User: The target is an AA1-like domain-containing protein from Sordariales, possibly just one domain of it. Its site spans strands and loops, and the binder is an antibody Fv.

Target sequence: MPSHLNHLLLISITLLHITYASSPPTWTFTAYPLPSCASEPTISLNGTGEVECTETAQQMRSYRFSATTETATNWSYSVRLYDQKECLYLSMIHDERDGECQGVGFWSWNVFGFER

Starting binder: VH: QVQLTESGPGLVAPSQSLSITCTVSGFSLTNYDVHWVRQPPGKGLEWLVVISPKGRTNYNSALKSRLSISKDNSKSQVFLKMNSLQTDDTAMYYCARGQFMSYWGQGTTLTVSS VL: DIELTQSPATLSVTPGDSVSLSCRASQSIFQELHWYQQKSHESPRLLIKYASFRESGIPSRFSGSGSGTDFTLSINSVETEDFGMYFCQQSYDYPFTFGGGTKLEIK

A model of the two together, with the target as the first chain:
């Protein structure tokens, strides 16, 4: 996380060259016990890294996910949604429909990084 | 930086028990799964067992009667015990971290020989 | 148990060739298939997770595809450091299982 601070400082210390620091990638995840994101979410998280398998307290039926992409490396994040606890029986890997409500039943999830 | 290091007895007689330790650094056992995987000489990989951050375990069913896994979070150690060793338990034994085993130890060799 | 069958058992190629390695699952595992490389006297190294997502630091000549039961690891323009064993592994259900491996060797 803090490893990107040096790119922001390049603007302040080099009068001859201006380089834009890449923004660190971030993500947002909300999950809902009802279909169509029809209730208040019971999971609402923001993050900047990977998340190991996480179980829900009840079955979720829909979600929204979005992530930024680091322009220098093309690094980003995706969420995976699993039918069972313990991240068993993978049901969905989030695609590029960032911010859209998507329907899927799940009991566990994780977030992984990848190069787009 | 993430590291896993396996240690064990090297040579064991048949019918005895194996006890091997995975010592980890650079991460907490309260946050990551740890797996044991073995590889007989010249052969493929066989998954043995996982222990989760909260201590839940799942065993390879073919070996479940002979295996146990435990951990000590404060010592950053995961322990594998296998009873009733036979010569075909001779293998390299690895521990690996994460849901999709992204970090592996260097392995420790077990030879079961009379 | 979910059985993974890798083919061919051995591929003999010249550096610069492009190759494809196959992994077939005994039941649908959706995309929960991972690929590992193992060089002689080394630990396995994760290459591809979830069928098609390259792990950090893996060269772009490696790619994966497939869903359901049929999966492929492709290496575009094999380099000399690519020779070794390749294993597929599923984490869809317990027990987790590995395929029998494909040996990539110099012709």

What does the site present?

Model: Its loops carry acidic E50, E52 and E86, along with L88, Y89 and L90. Its strands contribute E55, R80, Y82, N110 and hydrophobic I93, F112 and F114. All structures and binding effects here are computed, and only experiments could confirm them.

Binder residues are marked HC or LC for heavy or light chain, numbered sequentially along each; unmarked residues are the target's. Each mutant is built on and compared with the baseline, the best design so far.

User: Does D to Y at HC position 33 push affinity up or down?

Model: Up, by a large predicted margin. HC D33 puts a negative charge near the target's E52, whereas tyrosine rests against E52 and C53. Replacing repulsion with packing probably explains the gain, even though HC N58 loses its hydrogen bond to E86 and HC F100 leaves F112. This mutant becomes the baseline.

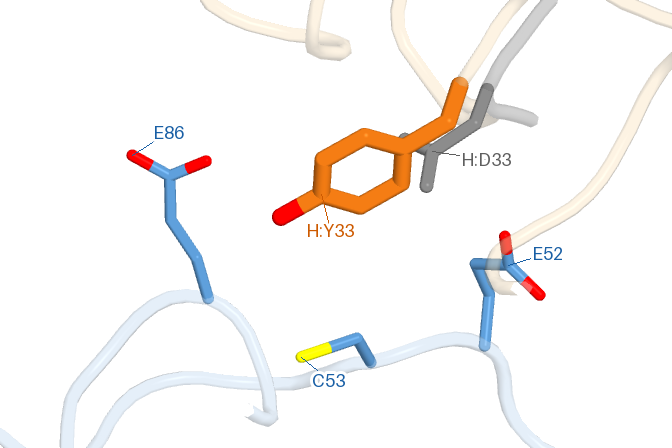
D to Y at HC position 33, with the old side chain gray, the new one orange, and target E52, C53 and E86 blue. These views use one predicted model apiece and draw its polar contacts as dashes; only those that persist from model to model count as bonds in the text.

User: If the binder carries Y to A at HC position 33 and Y to R at LC position 92, does binding get stronger?

Model: No, it is predicted to weaken. Alanine only grazes E52, giving up the ring's packing. LC R92 keeps the tyrosine's contacts with Y89 and adds a hydrogen bond to the L90 backbone, so the alanine seems the likelier cause.

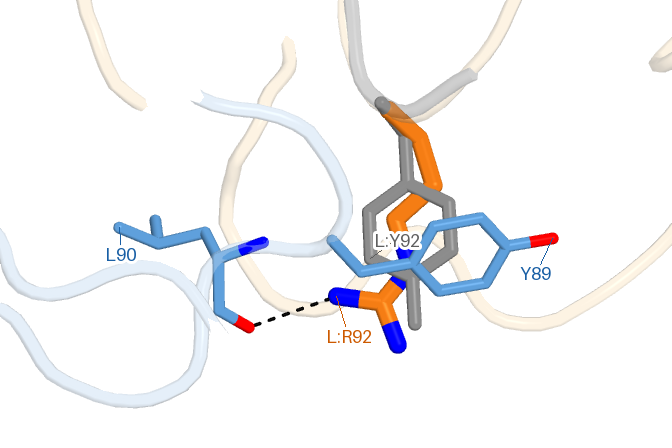
Y to R at LC position 92, beside target Y89 and L90.

User: How does a mutant with R to F at HC position 56 and E to Y at LC position 32 fare?

Model: Far worse, in the prediction. Phenylalanine gives up the arginine's salt bridges to E55 and E86. LC Y32 keeps contact with L90, bonds to its backbone and reaches Y82, but the pose shifts and LC contacts with Y89 and I93 are lost. Either mutation could be responsible.

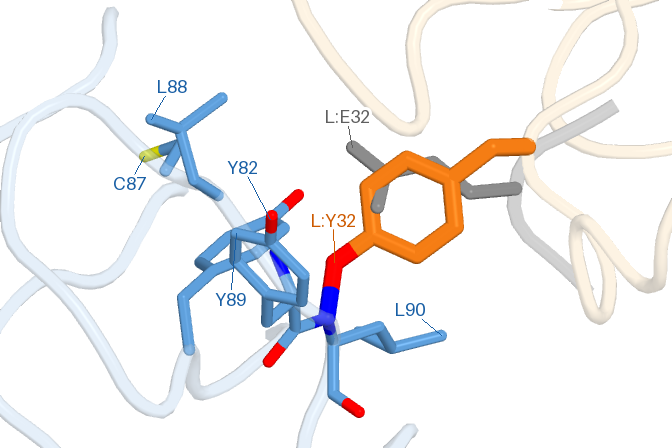
E to Y at LC position 32, with target Y82 and C87 through L90.

User: Does F to W at LC position 96 bring stronger binding than the baseline's?

Model: No, modelled binding weakens sharply. Phenylalanine sits against the target's L88, while tryptophan hardly meets it. The larger ring may fit this space poorly, and a new hydrogen bond from HC Q99 to the C87 backbone does not compensate.

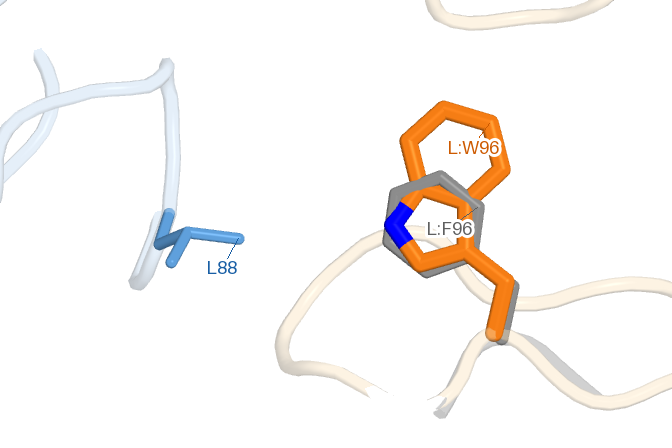
F to W at LC position 96, next to target L88.

User: Do Q to K at HC position 99 and Y to E at LC position 92 impair binding?

Model: No, predicted binding is about unchanged. Lysine keeps the backbone hydrogen bond to E52 but trades bonds to Y82 and N110 for one to the E86 backbone. LC E92 still lies against Y89, without the backbone bond, and LC R54 gains a salt bridge to E115. Gains and losses may cancel, and the baseline stays.

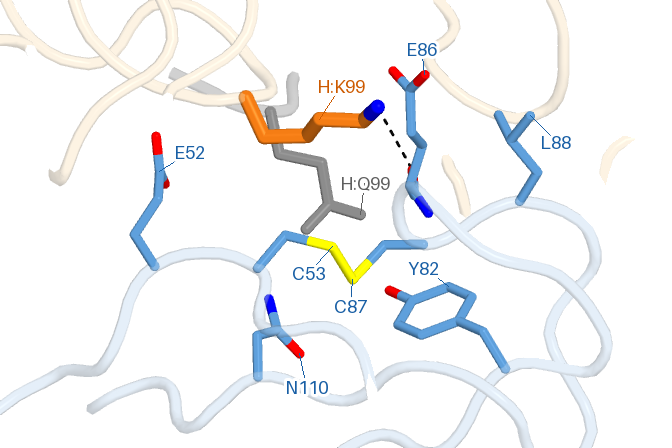
Q to K at HC position 99, with target residues including E52, Y82, E86 and N110.

User: Which way do F to W at LC position 53 and Y to K at LC position 94 move affinity?

Model: Down, and steeply, by the computed estimate. Tryptophan retains F112 and F114 but loses I93. Lysine stays against L88 and turns a hydrogen bond with E86 into a salt bridge. The original rings may fit better, though the two effects cannot be separated.

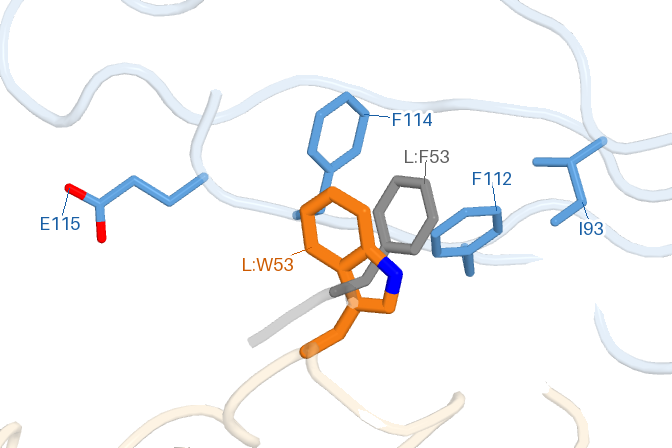
F to W at LC position 53, among target I93, F112, F114 and E115.

User: With Y to L at HC position 33 and S to V at LC position 56, does binding strengthen?

Model: No, it is expected to weaken greatly. Valine adds F114 and E115 to the serine's contact with W75. Leucine, however, scarcely reaches E52, and HC Q99 loses C87 and N110. Extra contact by the valine apparently cannot replace what the tyrosine supports.

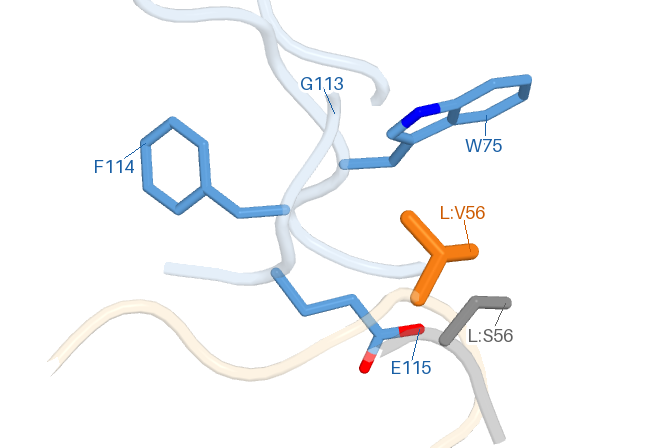
S to V at LC position 56, with target W75, G113, F114 and E115.

User: How does F to E at LC position 30, with Y to T at LC position 92, compare with the baseline?

Model: It is predicted to fare better. Glutamate keeps the phenylalanine's contact with L90 but drops S91 and M92. Threonine preserves both packing and the backbone hydrogen bond with Y89, and HC Y33 gains a backbone bond to E52. These contacts do not clearly explain the gain or assign it to one mutation. Both join the baseline.

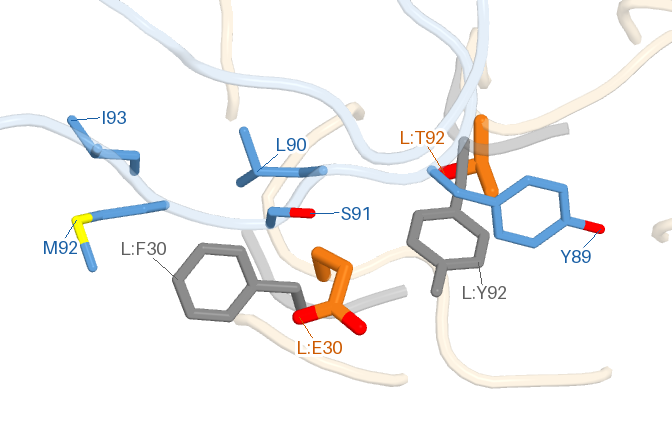
F to E at LC position 30 and Y to T at LC position 92, along target Y89 through I93.

User: Do R to E at HC position 56 and N to E at HC position 58 produce stronger binding?

Model: No, computed binding roughly matches the baseline, so neither is kept. HC E56 replaces salt bridges to E55 and E86 with like-charge proximity, and HC position 58 loses its faint contact with E86. Charge alone suggests a penalty, so the contacts leave this tolerance unexplained.

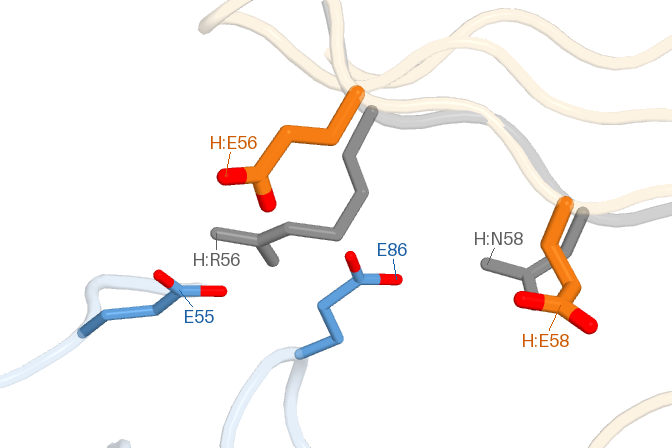
R to E at HC position 56 and N to E at HC position 58, with target E55 and E86.

User: Do N to D at HC position 31 and Y to V at HC position 33 impair binding?

Model: Yes, predicted binding suffers. HC position 31 only brushes E52 either way. Valine loses the tyrosine's backbone bond to E52 and its packing against E52 and E86, which again suggests that the ring matters.

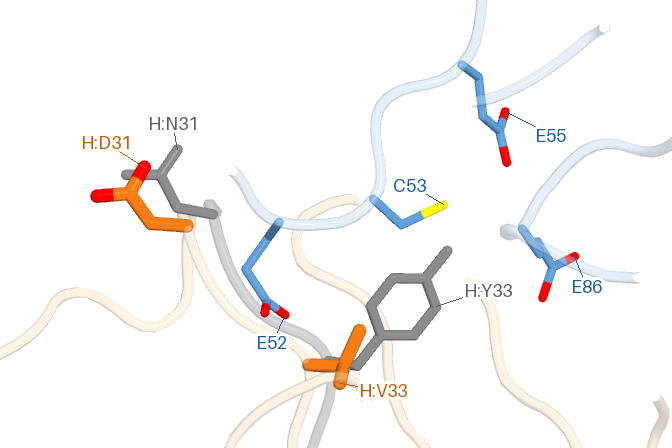
N to D at HC position 31 and Y to V at HC position 33, with target E52, C53, E55 and E86.

User: Does affinity rise or fall with T to Y at LC position 92 and F to L at LC position 96?

Model: It falls in the model. The restored tyrosine meets Y89 without the threonine's backbone bond, and leucine loses the light contact with L88. Tyrosine makes that bond in the starting design, so its absence may reflect the changed surroundings.

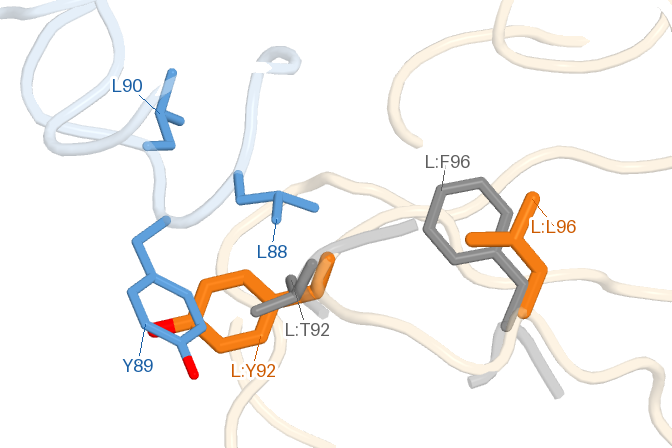
T to Y at LC position 92 and F to L at LC position 96, with target L88, Y89 and L90.

User: If the binder carries Y to R at LC position 50, does it bind more strongly?

Model: No, predicted binding is far weaker. Tyrosine lies against R80 and F112 and hydrogen-bonds to N110. Arginine reaches I93 but loses F112 and N110, and brings a positive charge beside R80. Repulsion and lost aromatic packing plausibly both contribute.

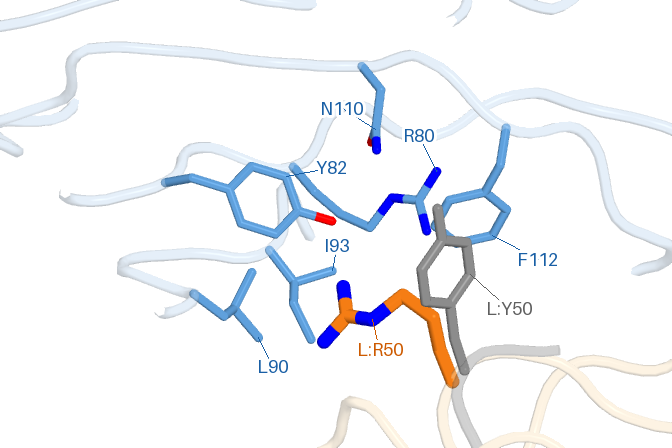
Y to R at LC position 50, with target residues including R80, I93, N110 and F112.

User: How does N to L at HC position 58 fare against the baseline?

Model: Worse, according to the prediction. Asparagine just skims E86, and leucine makes no stable target contact. HC Y33, HC R56 and LC Y94 all lose packing against E86, so the cost may be indirect.

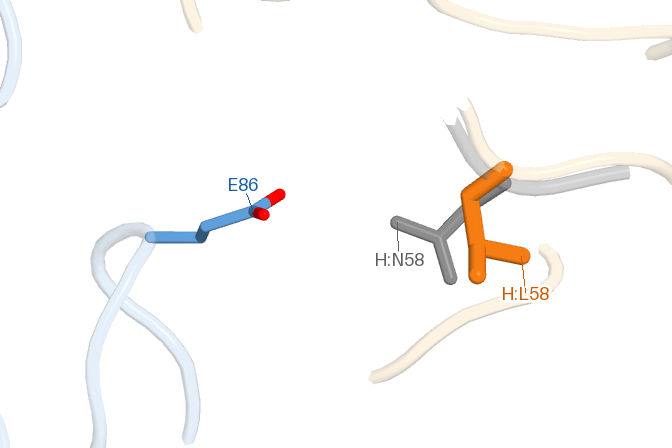
N to L at HC position 58, with target E86.

User: Does R to Y at HC position 56 bring stronger binding?

Model: No, modelled binding stays about level, and the baseline keeps arginine. Tyrosine has no lasting target contact, so the lost salt bridges to E55 and E86 seem to offer little net benefit, perhaps because water competes for those charges.

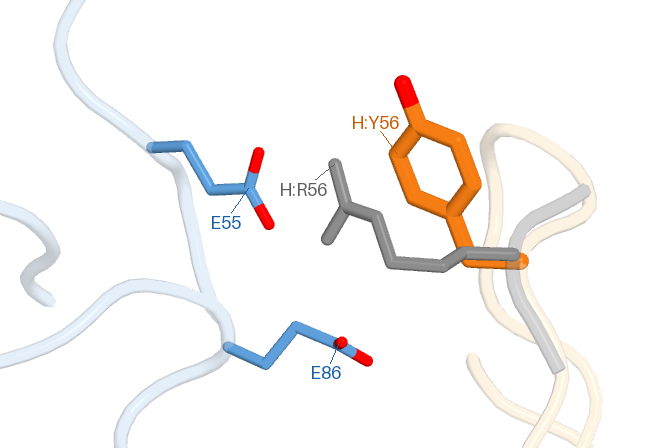
R to Y at HC position 56, with target E55 and E86.

User: Do R to K at HC position 56 and R to A at LC position 54 impair binding?

Model: Yes, the predicted loss is large. Lysine drops the salt bridges, alanine loses a marginal contact with E115, and HC Y33 loses its backbone bond to E52. Other mutants shed those bridges without evident cost, so the cause may be the alanine or something particular to lysine.

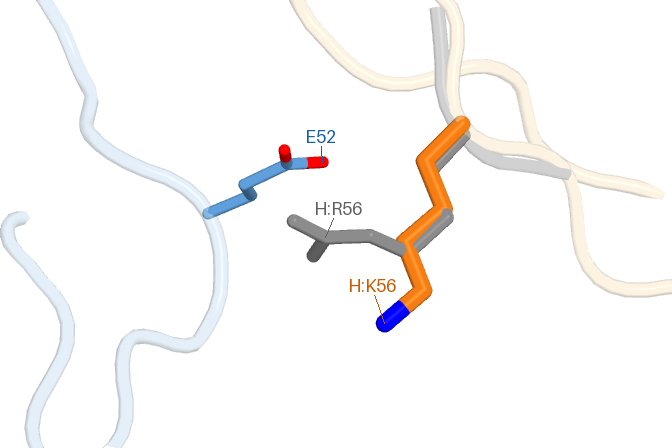
R to K at HC position 56 near target E52, with the old binder laid onto the new pose.

User: Do Y to N at LC position 50 and S to E at LC position 91 push affinity up or down?

Model: Far down, as computed. Asparagine hydrogen-bonds to R80 but gives up F112 and N110. LC E91 merely grazes C87, where serine grazes L88 too. Losing the LC Y50 ring may hurt even without a new positive charge, although the glutamate could share the blame.

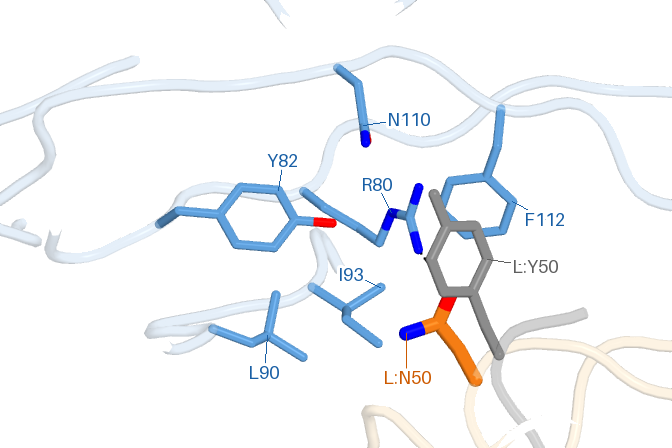
Y to N at LC position 50, with target residues including R80, I93, N110 and F112.

User: With Y to R at HC position 32 and S to V at LC position 91, does binding get stronger?

Model: No, it is expected to weaken. Arginine rests against E52 as tyrosine does, gaining no salt bridge, and valine keeps only the slight C87 contact. HC Y33 and LC Y94 lose packing against E86, which may contribute, but neither mutation can be singled out.

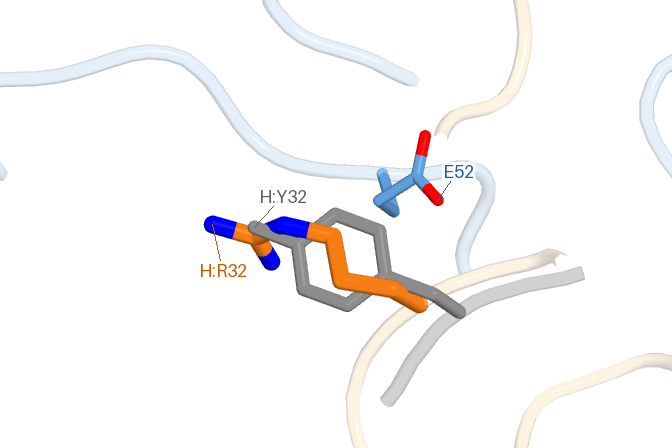
Y to R at HC position 32, beside target E52.

User: Which design is best overall?

Model: The one with D to Y at HC position 33, F to E at LC position 30 and Y to T at LC position 92. It is predicted to bind far better than the start, with a confidently modelled interface.

Final binder: VH: QVQLTESGPGLVAPSQSLSITCTVSGFSLTNYYVHWVRQPPGKGLEWLVVISPKGRTNYNSALKSRLSISKDNSKSQVFLKMNSLQTDDTAMYYCARGQFMSYWGQGTTLTVSS VL: DIELTQSPATLSVTPGDSVSLSCRASQSIEQELHWYQQKSHESPRLLIKYASFRESGIPSRFSGSGSGTDFTLSINSVETEDFGMYFCQQSTDYPFTFGGGTKLEIK

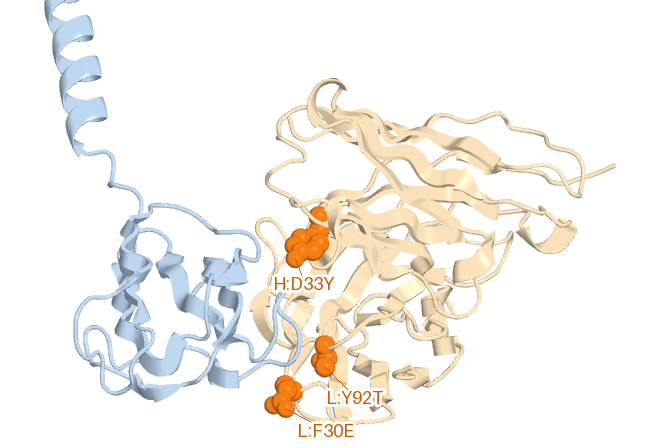
The whole final complex, with the target pale blue, the binder pale orange and side chains that differ from the start as orange spheres.

User: What does this target want from a binder?

Model: The predictions favor tyrosine at HC position 33, against the acidic E52 and E86. Aspartate does much worse there, and mutants carrying alanine, valine or leucine all lose ground, though each has a second mutation. They also favor tyrosine at LC position 50, against R80, N110 and F112, and phenylalanine over tryptophan at LC position 96, near L88.

Less directly, they support LC F53 against F112 and F114, LC Y94 against E86 and L88, and the pairing of LC E30 with a compact LC T92 along Y89 and L90. The final model also has salt bridges from LC E32 to R80 and LC K49 to E50, neither tested alone.

The predictions argue against a positive charge facing R80, leucine at HC position 58, and bulkier rings where phenylalanine already fits. They also caution against judging a contact by appearance, since HC R56 can lose its salt bridges with little change in predicted binding.